Designing an antibody Fv against a Nocardioides DUF1801 protein

The target is a DUF1801 domain-containing protein from Nocardioides.

Target sequence: MARKFADVESYLASFPDDVRAVLEAVRRAVLRAVPDAEETIAYDMPTYRLDGTALVHFAGWTTFVSLYPMPVFEGALETELAAYRATRGTGRFPLDRPIPYDLIEQVVRAMAAARS

Starting Fv, numbered sequentially along each chain, with H: marking heavy-chain residues, L: light-chain residues and no prefix for the target: VH: EVKLHQSGAELVNPGASVKISCKAPGYTIAKQFMEWVKQRPGHGLEWIGEILPLSGFTNYNEKFKDKATFTADTSSNTAYMQLSSLTSDDSAVYYCAKDGYAYWGQGTTVTVSS VL: DIELTQSPSSMYASLGERVTITCKASQDIIRQLNWFQQKPGKSPKTLIYHASKLADGVPSRFSGSGSGQDYSLIISSLEFEDMGIYYCLQDFGEAQTFGGGTKLELK

Folding the sequences together gives this model.
């Protein structure tokens, strides 16, 4: 089955300029957390794999950016994430507000560390 | 028992509006999404949309974006859904839910008379 | 929008039977699927989130499985209190959507 997007660059290019800039910043935050991850497209969205296994996806929507999965954390990280939980397993970051790129980096770093 | 308390049943005329409240005593609603759900007999459950009270962010199902309006009063820990231009298709039970659907309101029955 | 198709739409089962209810998504939803139980006259209650995670207070006879487009709710040994309607919900897309429901009736 042919993929809708050949790579993350083509995915990002499909968005209006203001949303694309946000998604580029999310991409950078993910790669700061996991610089050795394989970046690819899976399920029509940017996907980051460690050791051949998907760690995290992100996607742009009309009104928000999402991360998949969004595991439940404990302590200060989960307290900060509560504002971005639409459902128990999904994080949604509204586009009409500043995107918390440092929080996204922390989340992805925590997800990678839990792999061990 | 449910920990969200919704306002009571409504009997209203076609073309009117109704405002349903959803109160969370003992919980703050400000920092978590509140979901709104419709249930008509024979139609199952339908997602109407969601609000994040602290920021005012809303996300509506396209089917309902001209029908429903979400608001919240974080000082009273109460979320609201207003339904406008009511028709018989709007007769249903309406639920609020929060914390990833961990908590549901008891439902508010809206009956649109002829 | 992402459609969810539940099967069967209704069923009868006996106490102690293993019951399986399915939910098929119109696209891969990467396990962003939830299951709810609604008993007659009551609000829905969350059973399963993220395809397979059991919600607090839900009996261990309930389990969820699946990935991609295909998901299942399993009741390992049906009890009288399990009568009601079961719904799946996807939270992957912009709009959340419910399945059409499965009415479970005891013989």
């Amino acid at each position: 089955m042919a993929r809708k997007f050949a790579d993350v660059e083509s995915y990002l290019a499909s968005f209006p300029d203001d949303v694309r800039a946000v998604l580029e910043a999310v991409r950078r935050a993910v790669l700061r957390a996991v610089p050795d991850a394989e970046e690819t497209i899976a399920y029509d969205m940017p996907t980051y794999r460690l050791d051949g296994t998907a760690l995290v996806h992100f996607a742009g929507w009309t009104t928000f950016v999402s991360l998949y999965p969004m595991p439940v954390f404990e302590g200060a990280l989960e307290t900060e994430l509560a504002a971005y939980r639409a459902t128990r397993g999904t994080g949604r970051f509204p586009l009409d507000r500043p995107i918390p790129y440092d929080l996204i980096e922390q989340v992805v770093r925590a997800m990678a560390a839990a792999r061990s | 028992e449910v920990k969200l308390h919704q306002s009571g049943a409504e009997l209203v005329n076609p073309g009117a509006s109704v405002k349903i409240s959803c109160k969370a005593p003992g919980y703050t609603i400000a920092k978590q999404f509140m979901e709104w759900v419709k249930q008509r007999p024979g139609h199952g459950l339908e997602w109407i949309g969601e609000i994040l009270p602290l920021s005012g962010f809303t996300n509506y199902n396209e089917k309902f974006k001209d029908k429903a309006t979400f608001t919240a009063d974080t000082s009273s820990n109460t979320a609201y859904m207003q339904l406008s231009s009511l028709t018989s298709d709007d007769s249903a039970v309406y639920y609020c839910a929060k914390d990833g659907y961990a908590y549901w309101g008891q439902g508010t029955t809206v009956t649109v008379s002829s | 929008d992402i459609e969810l198709t539940q099967s069967p739409s209704s069923m009868y089962a006996s106490l102690g039977e293993r019951v399986t209810i399915t939910c098929k998504a119109s696209q891969d939803i990467i396990r962003q699927l939830n299951w709810f139980q609604q008993k007659p006259g009551k609000s829905p209650k969350t059973l399963i989130y993220h395809a397979s995670k059991l919600a607090d207070g839900v009996p261990s006879r309930f389990s969820g499985s699946g990935s991609g487009q295909d998901y299942s709710l399993i009741i390992s040994s049906l009890e009288f209190e399990d009568m009601g309607i079961y719904y799946c919900l996807q939270d992957f897309g912009e709009a959340q959507t419910f399945g059409g429901g499965t009415k479970l009736e005891l013989k």

All structures and binding outcomes here are computational estimates, and none has been measured.

How would L:Q32F change the binder's engagement with the target? It is predicted to weaken engagement greatly. In CDR-L1, the glutamine rests against Y68 and hydrogen-bonds to T90. With phenylalanine, the model finds no reliable way to dock the Fv. The ring cannot make that hydrogen bond and may be too bulky for the site. The starting sequence remains the working design.

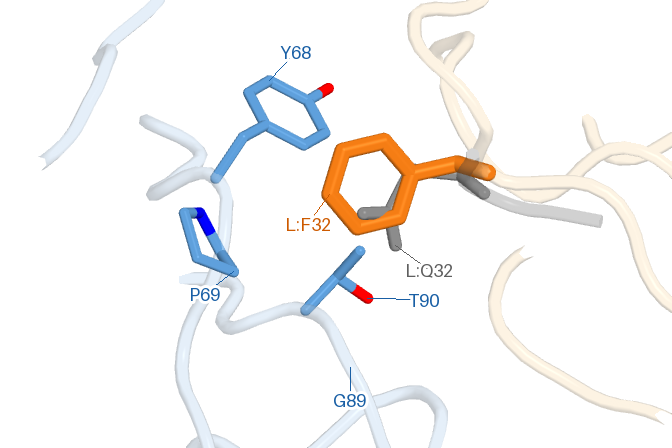
L:Q32F beside Y68, P69, G89 and T90, with the old side chain in gray, the new one in orange and target residues in blue. The close-ups each come from a single predicted structure, whose polar contacts are dashed; the text counts only contacts that most of the models share.

Does H:S55G weaken or strengthen binding to the target? It strengthens predicted binding. This CDR-H2 serine only grazes R97, and glycine likewise only grazes D96 and R97, but neighbouring H:L54 gains a backbone hydrogen bond to R97. Glycine's flexibility may let the loop settle into a better position. H:S55G joins the working design.

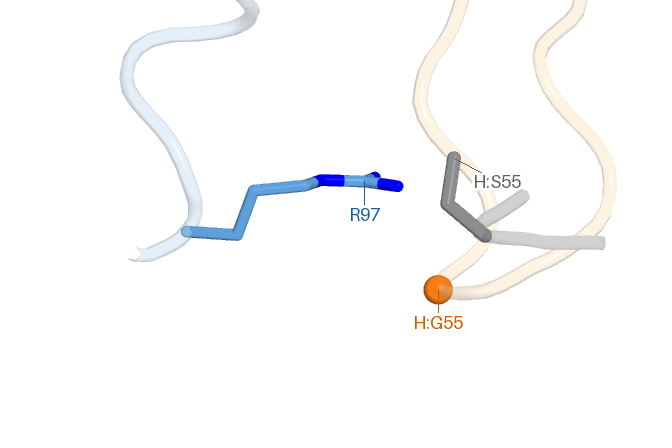
H:S55G near R97.

Do H:K31M, H:E50Q and L:Y49L make a better binder, a worse one or an equivalent one? A much worse one, by prediction. Beforehand, H:K31 in CDR-H1 brushes A82 and A83, H:E50 in CDR-H2 forms a salt bridge with R92, and framework residue L:Y49 lies against R88. The new design has no dependable placement, so we cannot tell whether the lost charges or the lost ring matter more.

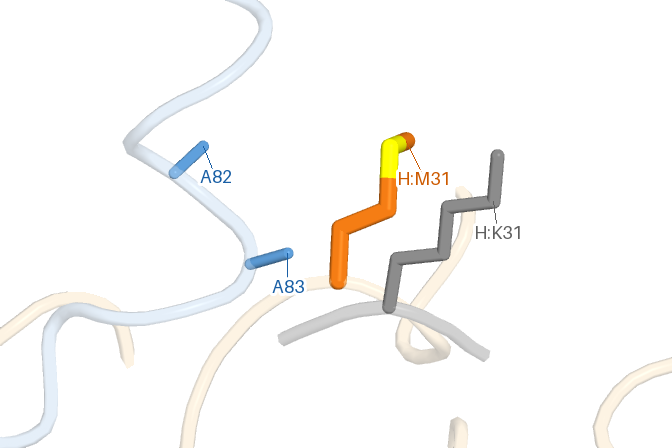
H:K31M laid onto the earlier pose, near A82 and A83.

What would L:E94H do to engagement? It sharply weakens modelled engagement. The CDR-L3 glutamate sits against W61 and T62, hydrogen-bonds to T62 and T63, and reaches R92 through its backbone. Histidine keeps only the contact with W61. A carboxylate readily accepts hydrogen bonds from threonine hydroxyls and backbone amides, which probably explains why it suits this target loop.

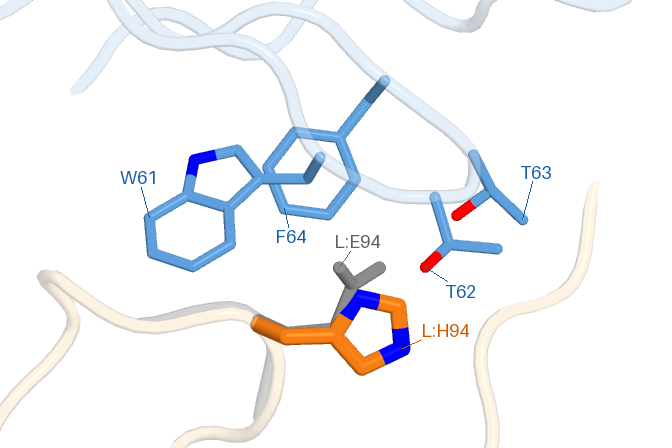
L:E94H with W61, T62, T63 and F64.

Do H:G55N, H:D99G and H:G100P weaken or strengthen binding? They are expected to weaken it. The asparagine contacts R97 and makes a backbone hydrogen bond to it. In CDR-H3, H:99 has no lasting contact either way, while the proline moves in against T87 and R88. L:D56 also gains a salt bridge to R88. However, H:L54 loses its bond to R97, H:F33 leaves R92, and H:F57 leaves D96. Those losses may outweigh the gains, though no single substitution can be blamed.

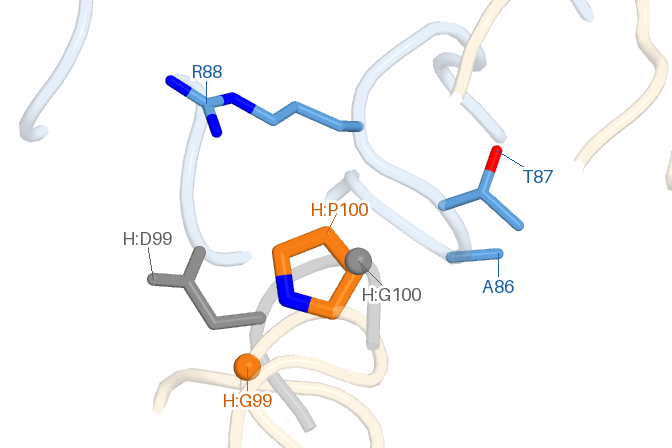
H:G100P and H:D99G near A86, T87 and R88.

Is a design with H:G55A, L:Y49F and L:D91S better, worse or equivalent? It is computed to be far worse, and its bound arrangement is uncertain. Alanine restricts the flexible CDR-H2 position, phenylalanine removes a hydroxyl from the ring beside R88, and serine shortens a CDR-L3 residue that hydrogen-bonds to T87 and T90. Disturbing those bonds is a plausible cause, but all three changes could contribute.

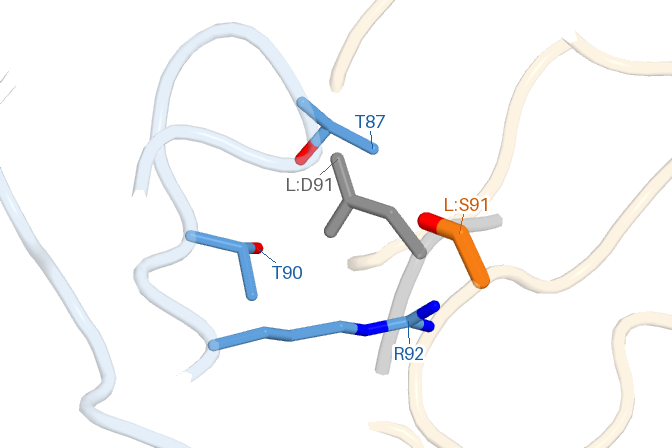
L:D91S with T87, T90 and R92.

How would L:D91N alone change engagement? It weakens predicted engagement. Asparagine still nestles against T87 and hydrogen-bonds to T87 and T90, and L:E94 even gains contact with F64, so the contacts do not explain the decline. Perhaps aspartate's negative charge is useful in a region flanked by R88 and R92.

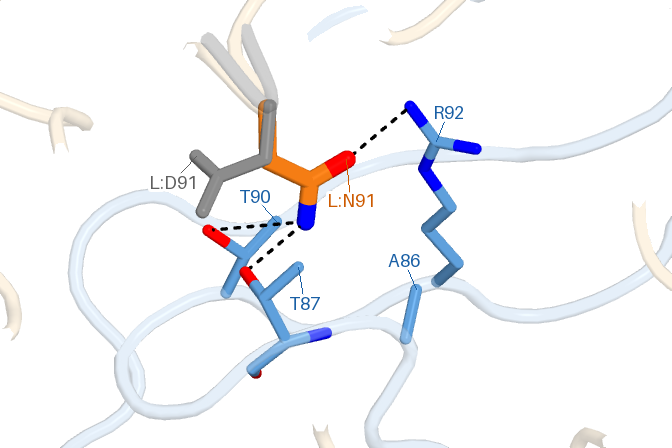
L:D91N with A86, T87, T90 and R92.

Does combining H:Q32W, H:F57K and H:N59Y weaken or strengthen binding? It weakens computed binding severely, leaving no trustworthy docked structure. In the working design, H:F57 of CDR-H2 lies across T63, P94 and D96, whereas H:Q32 only skims A82 and H:N59 skims T63, F64 and R92. Losing a well-seated ring could be costly, as could adding large rings at the margins.

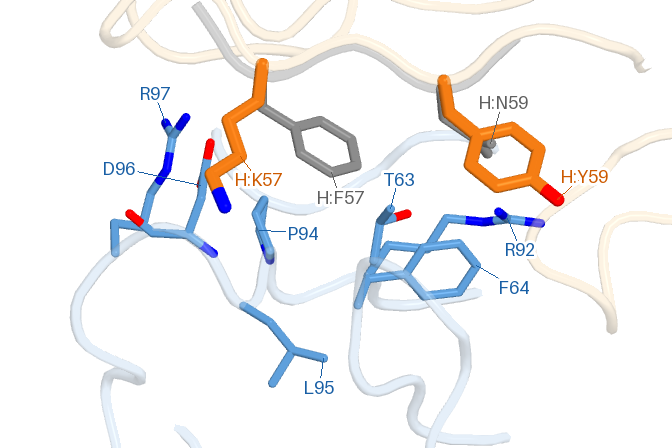
H:F57K and H:N59Y laid onto the earlier pose, near T63, F64, R92, P94 and D96.

Does L:Q32K give a better, worse or equivalent binder? The prediction is a far worse binder. Lysine keeps a hydrogen bond to T90 and adds one to the backbone of R88, but gives up glutamine's packing against Y68. Elsewhere, H:F33 loses Y84, H:F57 loses D96 and H:Y101 loses T87. Since phenylalanine also fares badly here, the site seems to prefer a neutral, polar side chain of moderate size.

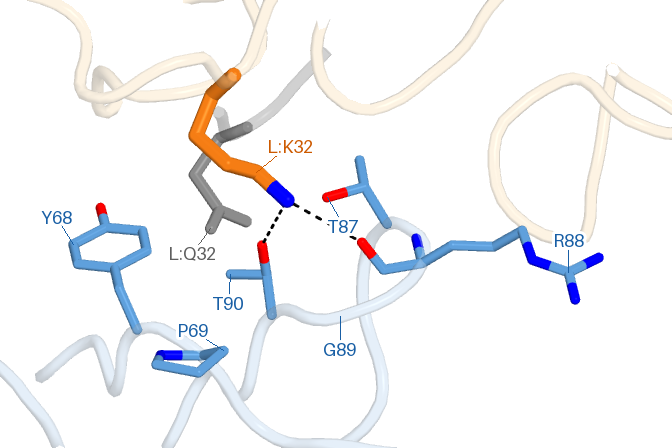
L:Q32K with Y68, P69, T87, R88, G89 and T90.

How would H:F33R, H:G56D and L:D56E affect engagement? They greatly weaken it in the model. The CDR-H1 phenylalanine spreads over Y84, R85, A86 and R92, whereas arginine offers just a hydrogen bond to the backbone of R92. H:D56 stays at the fringe of R97, and L:E56 in CDR-L2 loses a faint contact with R88. H:F57 leaves D96, and gains elsewhere, including a salt bridge from H:D99 to R88, do not compensate. Placing a positive charge among target arginines may be part of the trouble.

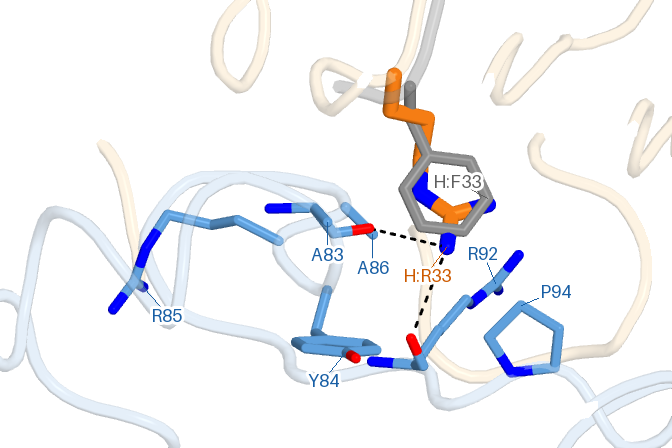
H:F33R with A83, Y84, R85, A86, R92 and P94.

Do H:K31N, L:D28E and L:Y49R weaken or strengthen binding? They are predicted to weaken it greatly, and the Fv cannot be placed with confidence. The original residues sit lightly by A82 and A83, against Y43, and against R88, respectively. Arginine at L:49 might repel R88, and the longer acid in CDR-L1 might fit Y43 less well, but neither idea is tested separately.

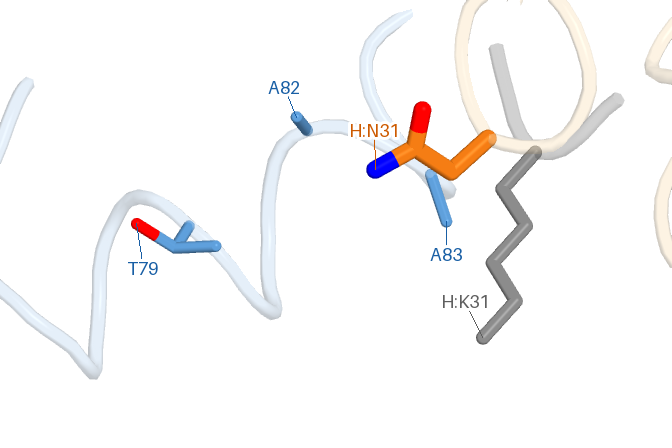
H:K31N laid onto the earlier pose, near T79, A82 and A83.

How should we rate H:K31S, H:F33Y and H:L52N: better, worse or equivalent? Worse, according to the prediction. Serine remains marginal at A83. Tyrosine still covers Y84, R85 and A86 but trades packing against R92 for a hydrogen bond to its backbone. The CDR-H2 asparagine bonds to the backbone of A83, which leucine only brushed. The contacts give no clear reason for the decline, although new polar groups must repay the cost of shedding water.

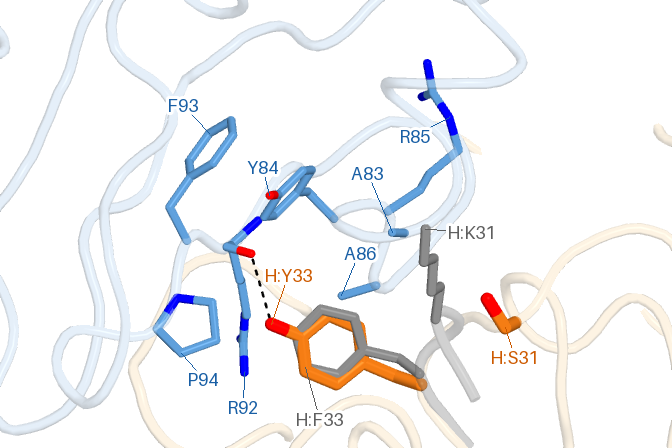
H:F33Y and H:K31S near A83, Y84, R85, A86 and R92.

How would H:E50V, H:F57Y and L:Y49N change engagement? They strengthen predicted engagement by a large margin. Valine gives up the salt bridge to R92 and makes no lasting target contact. Tyrosine keeps the ring against T63, P94 and D96 while adding a hydrogen bond to T63, and asparagine still lies against R88. Around them, H:D99 gains a salt bridge to R88, L:N34 meets T87, and H:F33 exchanges A86 for P94, while L:E94 loses its bond to T63.

The added hydroxyl may help directly, and a smaller residue at L:49 may let R88 reach H:D99, but the credit belongs to the combination. All three substitutions enter the working design.

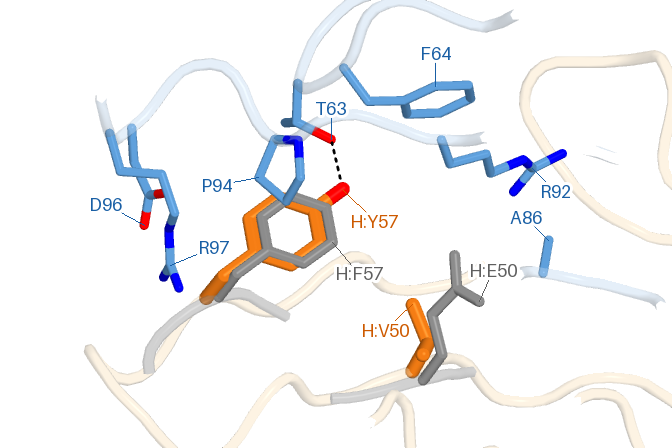
H:F57Y and H:E50V near T63, F64, R92, P94 and D96.

Do H:F33Q, H:A102Y and L:I30M weaken or strengthen binding? Neither, as predicted binding holds about steady. Glutamine replaces the ring's packing with hydrogen bonds to the backbones of A83 and R92, and H:K31 and H:L52 also engage A83. The CDR-H3 tyrosine leans on R88, which alanine hardly reached. In CDR-L1, methionine keeps Y43, H57 and Y68 but loses M45. Gains and losses appear to cancel, and the working design stays as it is.

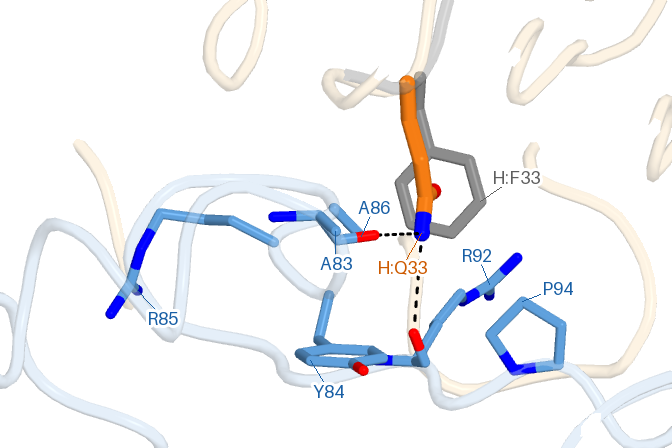
H:F33Q with A83, Y84, R85, A86, R92 and P94.

Is the binder better, worse or equivalent with H:F33V, H:G100D and L:Q96D? It is expected to be much worse, and no convincing complex emerges. Valine is probably too short to span Y84, R85, R92 and P94 as the ring does. The aspartates replace residues that lightly touch the stretch from A86 to R88 and, in CDR-L3, R92. Adding acids near arginines is evidently not enough to carry this combination.

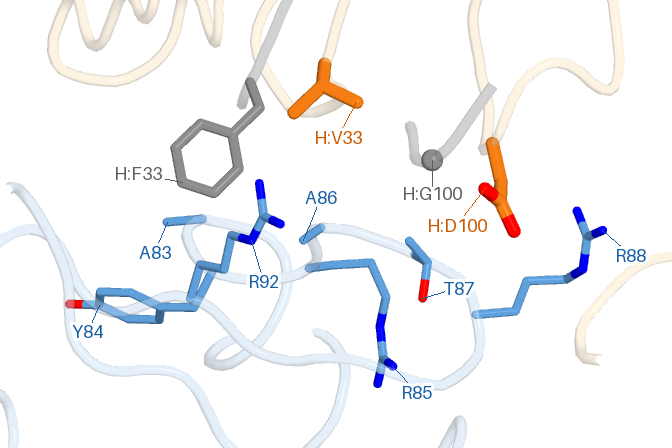
H:F33V and H:G100D near Y84, R85, A86, T87, R88 and R92.

What would H:F33I, L:F92L and L:G93P do to engagement? They weaken computed engagement substantially. Isoleucine touches A83 and Y84 but lets go of R85, R92 and P94. In CDR-L3, leucine retains the packing and backbone bond with Y68 but loses M45, while proline keeps the backbone bond to R92 and adds contact with W61. H:D99 also ends up near the like-charged E78. Reduced aromatic coverage and charge repulsion could both contribute.

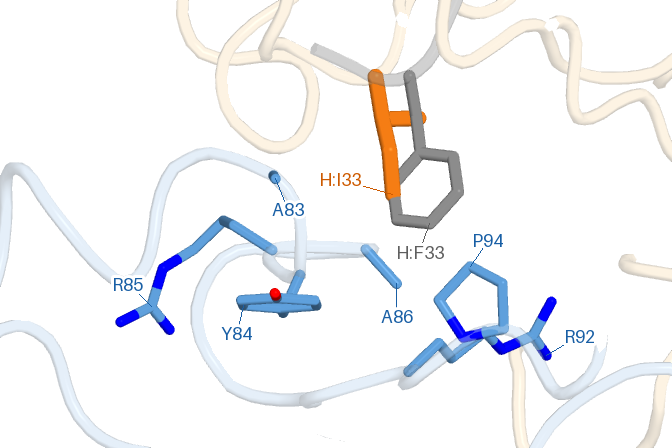
H:F33I with A83, Y84, R85, A86, R92 and P94.

Do H:Y57F, L:N34F and L:G93N weaken or strengthen binding? They markedly weaken predicted binding, and the model settles on no reliable arrangement. Phenylalanine at H:57 cannot hydrogen-bond to T63, a bulky ring replaces the CDR-L1 asparagine against T87, and a side chain appears where glycine's backbone bonds to R92. Earlier designs dock with H:F57, so crowding from the light-chain substitutions is a reasonable but unproven explanation.

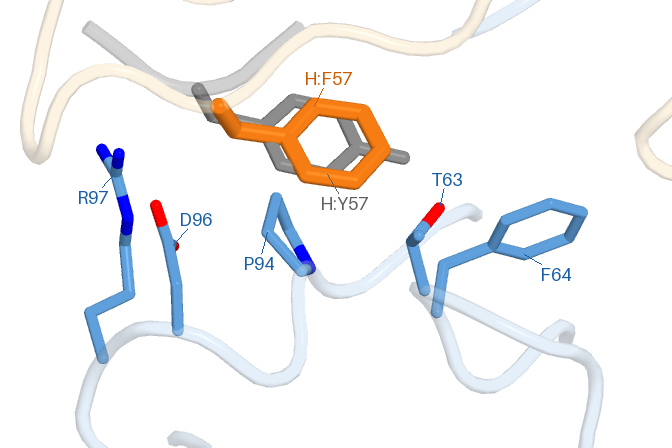
H:Y57F laid onto the earlier pose, near T63, F64, P94, D96 and R97.

The best design overall carries H:E50V, H:S55G, H:F57Y and L:Y49N. It has a confidently modelled interface and is predicted to bind far better than the start.

Final sequence: VH: EVKLHQSGAELVNPGASVKISCKAPGYTIAKQFMEWVKQRPGHGLEWIGVILPLGGYTNYNEKFKDKATFTADTSSNTAYMQLSSLTSDDSAVYYCAKDGYAYWGQGTTVTVSS VL: DIELTQSPSSMYASLGERVTITCKASQDIIRQLNWFQQKPGKSPKTLINHASKLADGVPSRFSGSGSGQDYSLIISSLEFEDMGIYYCLQDFGEAQTFGGGTKLELK

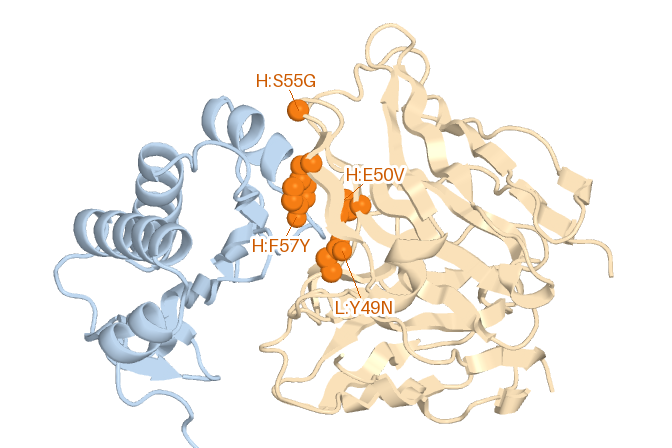
The whole final complex, with the target in pale blue, the binder in pale orange and side chains that differ from the start as orange spheres.

What, then, does this target want from a binder? On the light chain, the predictions favor a neutral amide at L:Q32 for Y68 and T90, an acid at L:D91 for T87 and T90, and another acid at L:E94 for the loop around T62. Single substitutions support each preference. With less direct evidence, they favor hydrophobic L:I30 and L:F92 over M45 and Y68, compact L:N34 beside T87, and glycine at L:93 beside R92.

On the heavy chain, the predictions favor glycine at H:55, the only improvement traced to one substitution, and tyrosine at H:57 across T63, P94 and D96. That tyrosine succeeds together with valine at H:50 and asparagine at L:49, in an arrangement where H:D99 pairs with R88 and the salt bridge to R92 is dispensable. Phenylalanine suits H:33, against Y84, R85, R92 and P94, although glutamine holds level in one combination.

The predictions argue against a ring or a positive charge at L:32 and against removing the acids at L:91 and L:94. More tentatively, they discourage arginine or branched aliphatic side chains at H:33, and extra contacts at the margins that come at the expense of established packing.